Nanobody designs against a Bacillaceae N-acetylmuramoyl-L-alanine amidase

A tryptophan on one of the target's helices lay at the heart of this site, between a polar, partly charged patch and a tail ending in leucine, proline and phenylalanine. The target was an N-acetylmuramoyl-L-alanine amidase from Bacillaceae, possibly a single domain of it, and the binder was a nanobody. All structures and binding outcomes here were computed by a model, and none was measured.

Target sequence: MNYNTIIIEIHYSAASRGYKKGAFQLRGRKPEYVALQFWKQINKELSYRAELEKVIVEGDQDITQLVKELEIEEWNKSMNDNLPF

Starting nanobody: QVQLQESGGGLVQAGGSLRLSCAASEHYSLVYLLGWFRQAPGKEREFVAAIIKYGGKTYYADSVKGRFTISRDNAKRTQYLQMSSLKPEDTAVYYCAAWVPSPGYDPYGLKAYWGQGTQVTVSS

The two are predicted to dock like this:
């Protein structure tokens, strides 16, 4: 299987604006799924929940809305099993 | 991170109605679950109602089903608890809550933020 490697850049806001950039092998996954995993790692490193501002693939593809929609879908699916009451 | 302010509490006769509001002043965009708890003197805080911010699925404690309705207005960053057919047993301090995905190891963890509470008193 040929693996596509892409550059993902994530811009976020917390106490101040920040961004992180990385190279990722897709391994058959959609870019928004890989970006969402990268976003989760950023939040772990920050020790608090940051706001997602922008997700850019290969310097020019803005997939911000796709990543936000995927994150919402993931949380909505998990909510029935993880309700805090 | 999320700051919440309740309003709308007060004194009401049994059988009456009251609407509680809870406004978020910051970081509402991070919230995934909204809700209300209540605490009567000498009792533990108990769940009342919750709503998933995206999609609007609702949950209710059995003791309030059919009498209370939770809703939210995302444009106003506000959740509401409409209380009807109130009983003296509903007397409590009502706390609004908002849950944000928490950072760290637990991929499904939620961190709760609470308002300061609003008193609801239902007289006989």
């Amino acid at each position: 299987m040929n693996y596509n490697t892409i550059i993902i850049e994530i811009h976020y806001s917390a106490a101040s604006r920040g961004y992180k950039k990385g190279a990722f092998q897709l391994r058959g996954r959609k870019p928004e799924y890989v970006a969402l995993q990268f976003w989760k790692q950023i939040n772990k490193e920050l020790s608090y929940r940051a706001e997602l501002e922008k997700v850019i693939v290969e310097g020019d593809q803005d997939i911000t809305q796709l990543v936000k929609e995927l994150e919402i879908e993931e949380w909505n699916k998990s909510m029935n099993d993880n309700l805090p009451f | 991170q999320v700051q919440l302010q309740e309003s709308g509490g007060g004194l009401v006769q049994a059988g009456g109605s009251l609407r509680l509001s809870c406004a978020a002043s910051e970081h509402y965009s991070l919230v995934y679950l909204l809700g209300w708890f209540r605490q009567a003197p000498g009792k533990e805080r108990e769940f009342v109602a919750a709503i998933i911010k995206y999609g609007g699925k609702t949950y209710y404690a059995d003791s309030v089903k059919g009498r209370f309705t939770i809703s939210r207005d995302n444009a106003k960053r506000t959740q509401y608890l409409q209380m009807s057919s109130l009983k003296p047993e509903d007397t409590a301090v009502y706390y609004c809550a908002a849950w944000v995905p928490s950072p760290g190891y637990d991929p499904y963890g939620l961190k709760a933020y609470w308002g300061q509470g609003t008193q609801v008193t239902v007289s006989s």

Numbering is sequential along each chain, without an antibody scheme. At the start, the binder's CDR1 loop hydrogen-bonded to target Glu51 and Glu71, CDR2 lay along the stretch from target Ile72 to Phe85, and CDR3 touched the central Trp75 and the loops on either side.

The first design changed tyrosine 54 to arginine, valine 100 to tyrosine and proline 101 to leucine. Predicted binding worsened sharply from the start, and the model could not place the variant reliably. Binder Tyr54 had rested on target Ile72, with a backbone hydrogen bond to Asn76, while binder Val100 and Pro101 had met target Arg49 and Trp75. Losing a ring and a rigid proline may have disturbed that fit, though no single change could be blamed.

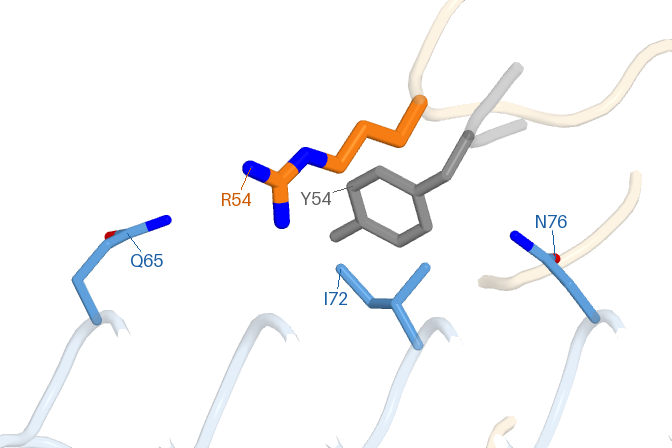
Tyrosine 54 to arginine near target Gln65, Ile72 and Asn76, with the old side chain gray, the new one orange and target residues blue. The close-ups each come from a single predicted structure, whose polar contacts are dashed; the text goes by what most predictions agree on, which may be fewer bonds.

The next design changed serine 29 to tyrosine, leucine 33 to aspartate and isoleucine 52 to valine. Here the changes lowered predicted binding greatly, again leaving no dependable pose. Binder Ser29 had hydrogen-bonded to target Glu51, and binder Leu33 and Ile52 had touched target Pro84 and Met79. A carboxylate was probably a poor partner for the nonpolar proline.

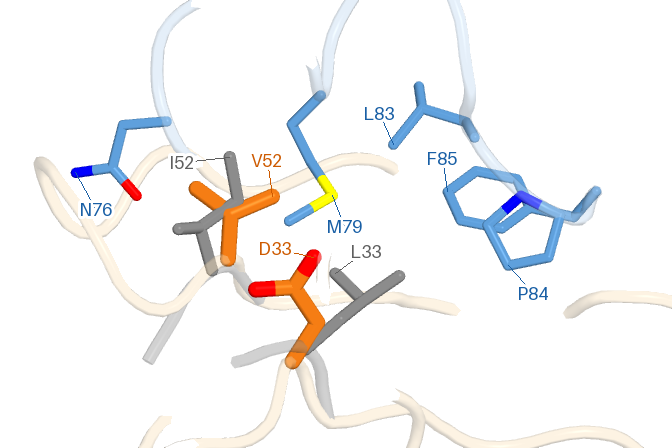
Leucine 33 to aspartate and isoleucine 52 to valine, overlaid on the earlier pose near target Met79, Leu83, Pro84 and Phe85.

With tyrosine 32 to arginine, leucine 33 to isoleucine and isoleucine 52 to leucine, the variant's modelled engagement with the target faded. In CDR1, Arg32 turned a hydrogen bond with target Glu71 into a salt bridge, but left Ile72 and sat near the similarly charged Arg49. Binder Ile33 added target Trp75, and binder Leu52 kept target Met79. Binder Tyr54 lost its backbone bond and Val100 its packing, which may have outweighed the gains.

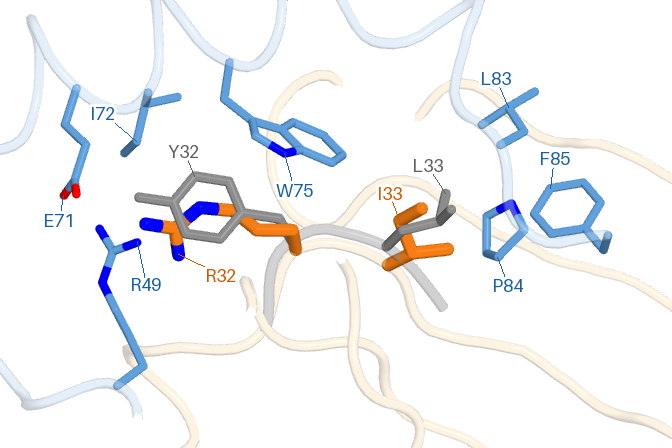
Tyrosine 32 to arginine and leucine 33 to isoleucine near target Arg49, Glu71, Trp75 and Pro84.

Binding with tyrosine 59 to tryptophan, glycine 104 to serine and leucine 110 to alanine was predicted to worsen greatly, and no trustworthy pose emerged. Binder Tyr59 had bonded to target Asn80 and lain against Leu83 and Phe85, whereas binder Gly104 only grazed target Lys44. Binder Leu110 had spanned target Trp75 and Pro84, a hydrophobic gap that alanine was probably too short to fill.

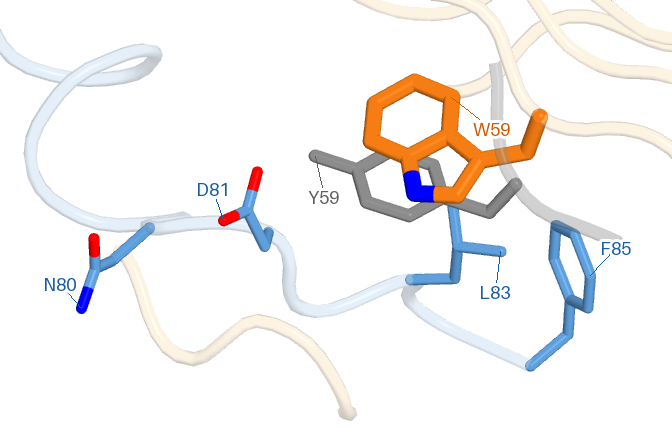
Tyrosine 59 to tryptophan near target Asn80, Asp81, Leu83 and Phe85.

Another design changed lysine 57 to asparagine, tyrosine 105 to tryptophan and glycine 109 to isoleucine. Here the changes kept predicted binding about steady, and the start remained the best design so far. In CDR3, Trp105 settled against target Trp39, Lys40, Asn43, Arg49 and Glu71, where the tyrosine had made no lasting contact. Binder positions 57 and 109 gave up only faint touches on target Asn80 and Trp75. The contacts did not explain why the added packing brought no gain.

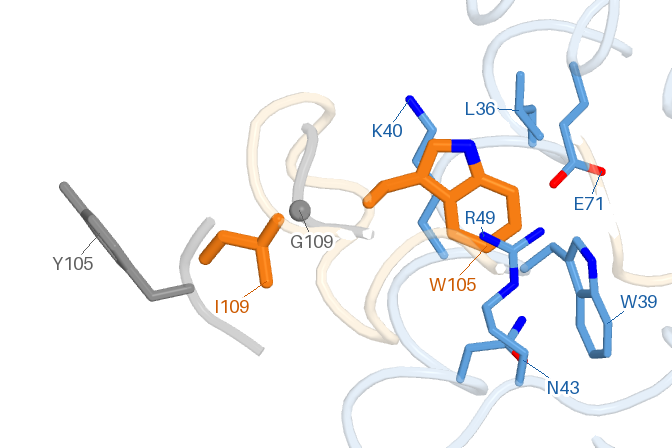
Tyrosine 105 to tryptophan and glycine 109 to isoleucine, with the old binder overlaid on the new pose near target Trp39, Lys40, Asn43, Arg49 and Glu71.

With tyrosine 32 to arginine, glycine 104 to serine and glycine 109 to aspartate, computed engagement intensified. Binder Arg32 stayed on target Trp75, near Arg49, without a salt bridge this time. Binder Ser104 only brushed target Lys44, and binder Asp109 had no stable partner. The gains lay nearby in CDR3, where Pro103 reached target Arg49 and Tyr105 packed against and hydrogen-bonded to target Asn43. Replacing flexible glycines may have steadied the loop, though that was not tested alone. All three changes were carried forward in the new best design so far.

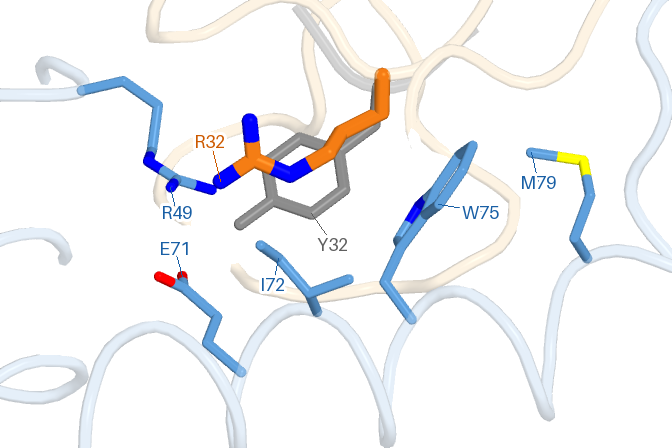
Tyrosine 32 to arginine near target Arg49, Glu71, Ile72 and Trp75.

Binding with leucine 33 to isoleucine, proline 101 to asparagine and tyrosine 105 to leucine was predicted to worsen markedly. Binder Ile33 picked up target Trp75, but binder Asn101 left that ring. Binder Leu105 could not make the tyrosine's hydrogen bonds to target Asn43 and Glu71, and shifted toward Lys44, Ser47 and Tyr48. Binder His27 and Ser29 also let go of target Glu51, suggesting a wider slip that new CDR3 contacts did not offset.

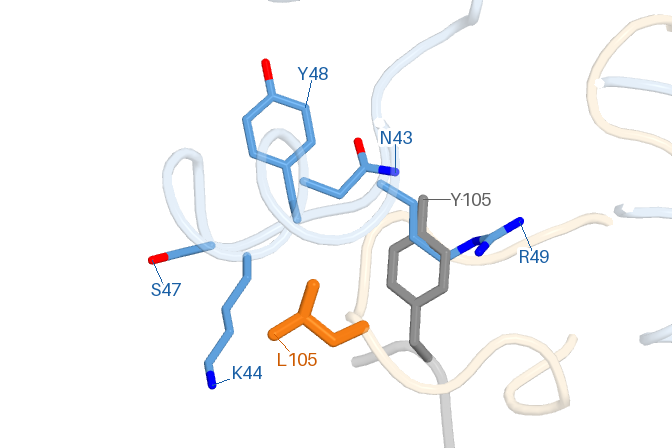
Tyrosine 105 to leucine, with the old binder overlaid on the new pose near target Asn43, Lys44, Ser47, Tyr48 and Arg49.

The next changes were leucine 33 to valine, tyrosine 59 to phenylalanine and proline 101 to leucine. Here they lowered modelled binding steeply. Binder Val33 traded target Pro84 for Trp75 and Phe85, while binder Phe59 packed as the tyrosine had. Binder Leu101 scarcely reached target Trp75, and binder Pro103 and Tyr105 both loosened from target Asn43. Proline 101 may therefore have held CDR3 in shape.

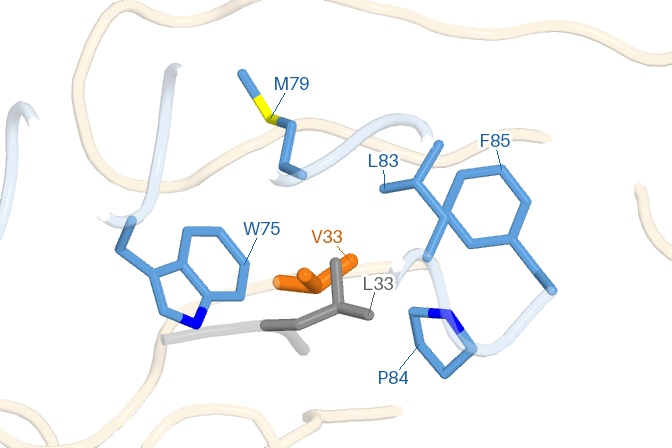
Leucine 33 to valine near target Trp75, Leu83, Pro84 and Phe85.

With tyrosine 59 to aspartate, proline 103 to tryptophan and tyrosine 105 to phenylalanine, the variant's predicted engagement intensified. Binder Trp103 covered target Asn43, Ser47, Tyr48 and Arg49, as the proline had, and added Lys44. Binder Phe105 gave up the hydroxyl's bonds but stayed on target Lys40, Asn43, Arg49 and Glu71. Flat rings plausibly suited the long carbon stems of these lysines and arginine. Binder Asp59 largely withdrew from target Leu83 and Phe85, while binder Leu33 and Phe37 moved onto that phenylalanine. Despite some lost packing on target Met79, Asn82 and Pro84, this became the best design so far, with all three changes kept.

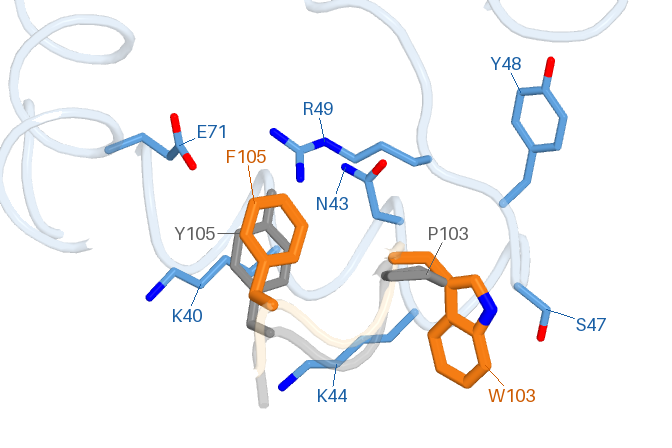
Proline 103 to tryptophan and tyrosine 105 to phenylalanine near target Lys40, Asn43, Lys44, Tyr48, Arg49 and Glu71.

Binding with leucine 33 to isoleucine, tryptophan 103 to proline and phenylalanine 105 to tyrosine was expected to worsen. Binder Ile33 again added target Trp75, and binder Pro103 fell short of target Lys44. Binder Tyr105 hydrogen-bonded to target Asn43, Arg49 and Glu71, but binder Pro107 and Tyr108 lost their bonds to target Trp75 and Ser78. The new polar contacts apparently did not repay these losses.

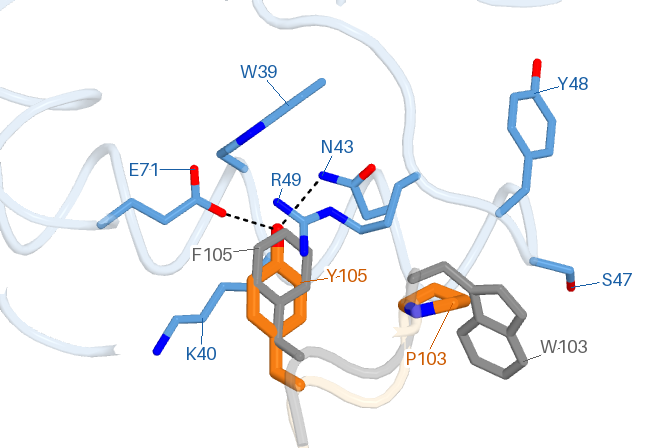
Phenylalanine 105 to tyrosine and tryptophan 103 to proline near target Lys40, Asn43, Tyr48, Arg49 and Glu71.

A further design changed isoleucine 52 to phenylalanine, lysine 57 to proline and tyrosine 108 to serine. Here the changes lowered predicted binding. In CDR2, Phe52 added target Asn76 and Met79 to its packing on Trp75 and Leu83, but Pro57 could not replace the lysine's hydrogen bonds to the backbone of target Asn80 and Asp81. Binder Ser108 lost the tyrosine's hold on target Ser78 and Met79. Long side chains able to donate hydrogen bonds seemed useful along this edge.

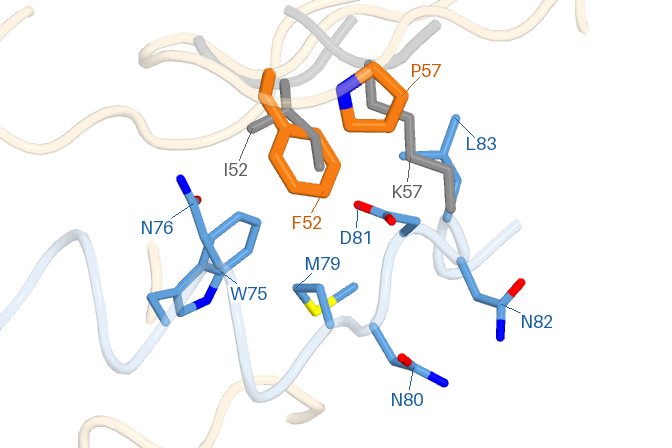
Isoleucine 52 to phenylalanine and lysine 57 to proline near target Trp75, Met79, Asn80, Asp81 and Leu83.

With serine 29 to aspartate, tyrosine 108 to leucine and leucine 110 to phenylalanine, modelled engagement faded sharply. Binder Asp29 lost the bond to target Glu51, plausibly because the acids repelled each other. Binder Leu108 moved from target Ser78 and Met79 to Asn82, and binder Phe110 from target Trp75 to Pro84. Binder Pro107 lost its bond to Trp75 too, further loosening CDR3 from the target helix.

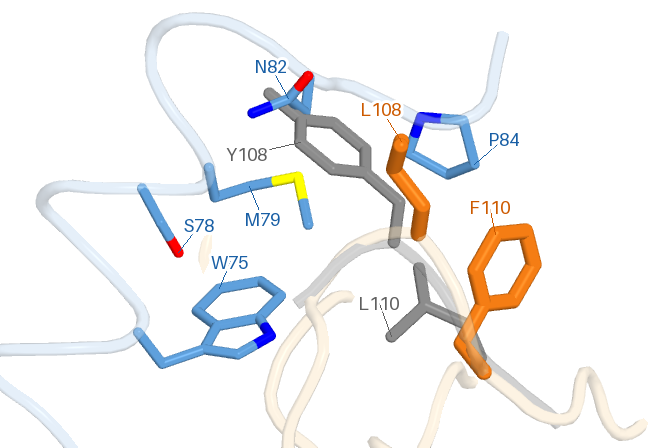
Tyrosine 108 to leucine and leucine 110 to phenylalanine near target Trp75, Ser78, Met79, Asn82 and Pro84.

Binding with leucine 33 to isoleucine, tryptophan 103 to proline and serine 104 to glycine was predicted to worsen greatly. Binder Pro103 kept only target Asn43 and Tyr48, and binder Gly104 skimmed target Lys44 as the serine had. Binder Ile33 added target Trp75 and Leu83, while its neighbor Arg32 left target Ile72. Every design with isoleucine 33 had fared worse, hinting that branching near the backbone fitted poorly, although it always came with other changes.

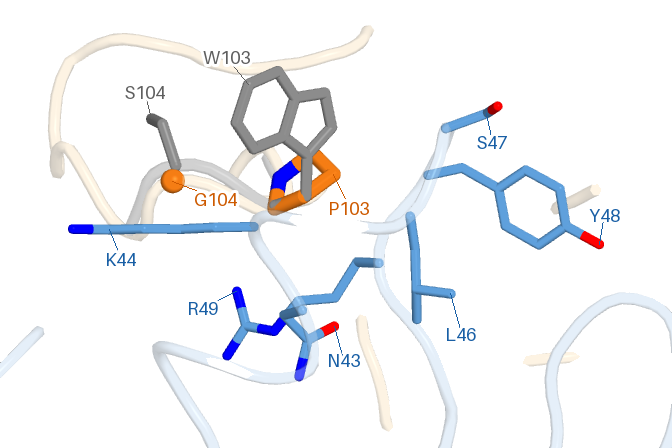
Tryptophan 103 to proline and serine 104 to glycine near target Asn43, Lys44, Ser47, Tyr48 and Arg49.

Next came arginine 32 to tyrosine, tyrosine 54 to leucine and leucine 110 to methionine. Here the changes lowered computed binding greatly, and the pose became too uncertain to read. By then binder Arg32 had a salt bridge to target Glu71 and lay against Ile72 and Trp75. Binder Tyr54 had shared Ile72, and binder Leu110 had shared Trp75, so all three changes fell on the same target helix. Tyrosine 32 had allowed a pose at the start, casting more suspicion on the other two.

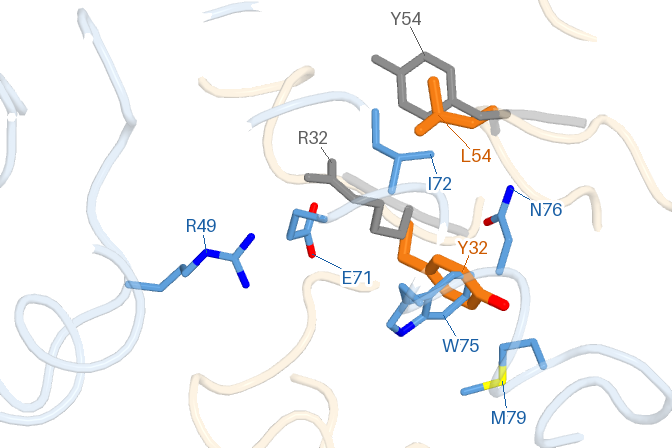
Arginine 32 to tyrosine and tyrosine 54 to leucine, overlaid on the earlier pose near target Glu71, Ile72, Trp75 and Asn76.

With leucine 30 to isoleucine, valine 100 to isoleucine and phenylalanine 105 to leucine, predicted engagement faded severely, with no credible pose. Binder Leu30, Phe105 and, faintly, Val100 had all bordered target Arg49. The changes looked conservative, but leucine 105 had now twice accompanied a large drop, suggesting that this surface preferred a ring.

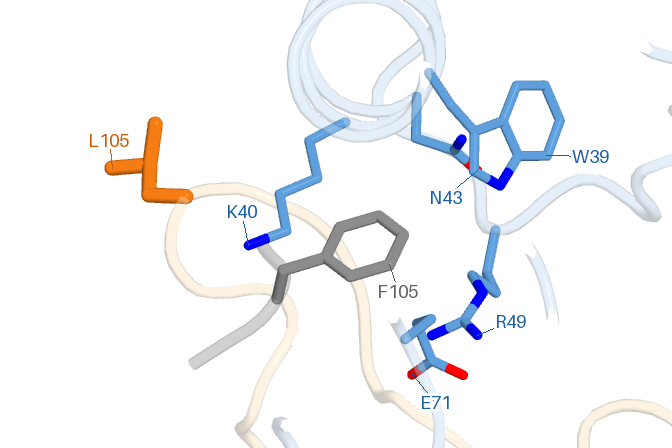
Phenylalanine 105 to leucine, overlaid on the earlier pose near target Lys40, Asn43, Arg49 and Glu71.

Binding with tryptophan 103 to proline, serine 104 to glycine and phenylalanine 105 to tyrosine was predicted to worsen. This restored the starting tip of CDR3. Binder Pro103 lost target Lys44 and Arg49, Gly104 remained marginal, and binder Pro107 lost its bond to target Trp75. Binder Tyr105 bonded to target Arg49 and Glu71, and binder Lys57 gained a salt bridge to target Asp81, but these apparently counted for less than what was lost.

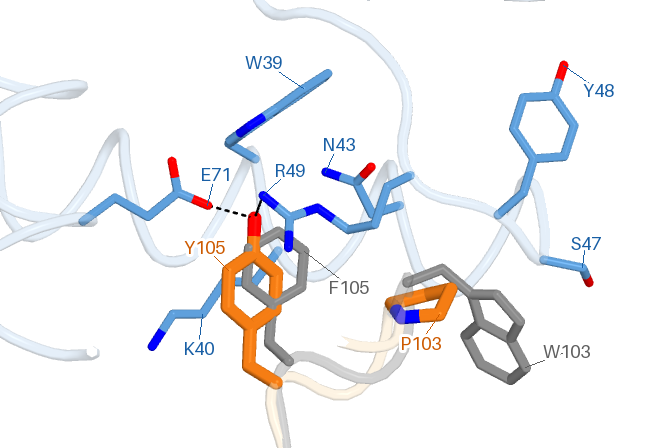
Tryptophan 103 to proline and phenylalanine 105 to tyrosine near target Lys40, Asn43, Tyr48, Arg49 and Glu71.

The best design overall carried tyrosine 32 to arginine, tyrosine 59 to aspartate, proline 103 to tryptophan, glycine 104 to serine, tyrosine 105 to phenylalanine and glycine 109 to aspartate. It was predicted to bind far better than the start, with moderate confidence in its interface.

Final nanobody: QVQLQESGGGLVQAGGSLRLSCAASEHYSLVRLLGWFRQAPGKEREFVAAIIKYGGKTDYADSVKGRFTISRDNAKRTQYLQMSSLKPEDTAVYYCAAWVPSWSFDPYDLKAYWGQGTQVTVSS

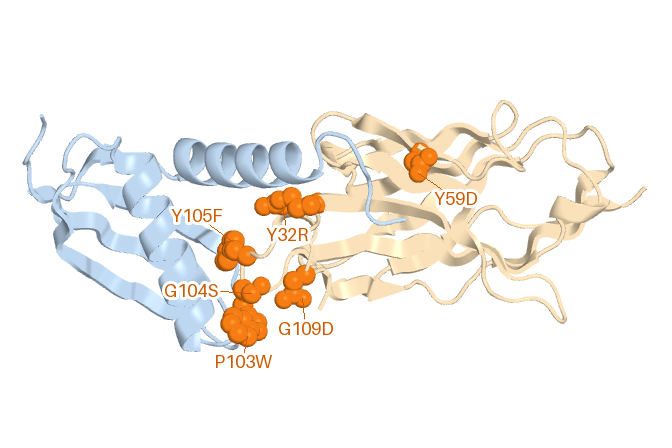
The whole final complex, with the target pale blue, the binder pale orange and side chains that differ from the start as orange spheres.

Although no change was tested alone, the predictions favored aromatic rings at binder positions 103 and 105, against the target surface from Lys40 to Arg49. Around target Ile72 and Trp75, they favored keeping binder Tyr54, Pro101 and Leu110, with Arg32 reaching target Glu71. Binder Leu33 and framework phenylalanines supplied nonpolar cover for target Phe85. At the edges, they favored hydrogen-bond donors: binder His27 and Ser29 for target Glu51, and binder Lys57 and Tyr108 for the target backbone from Ser78 to Asp81. They disfavored designs with an acid or bulky ring at binder position 29, isoleucine, valine or aspartate at 33, leucine at 105, or a replacement for Pro101 or Leu110.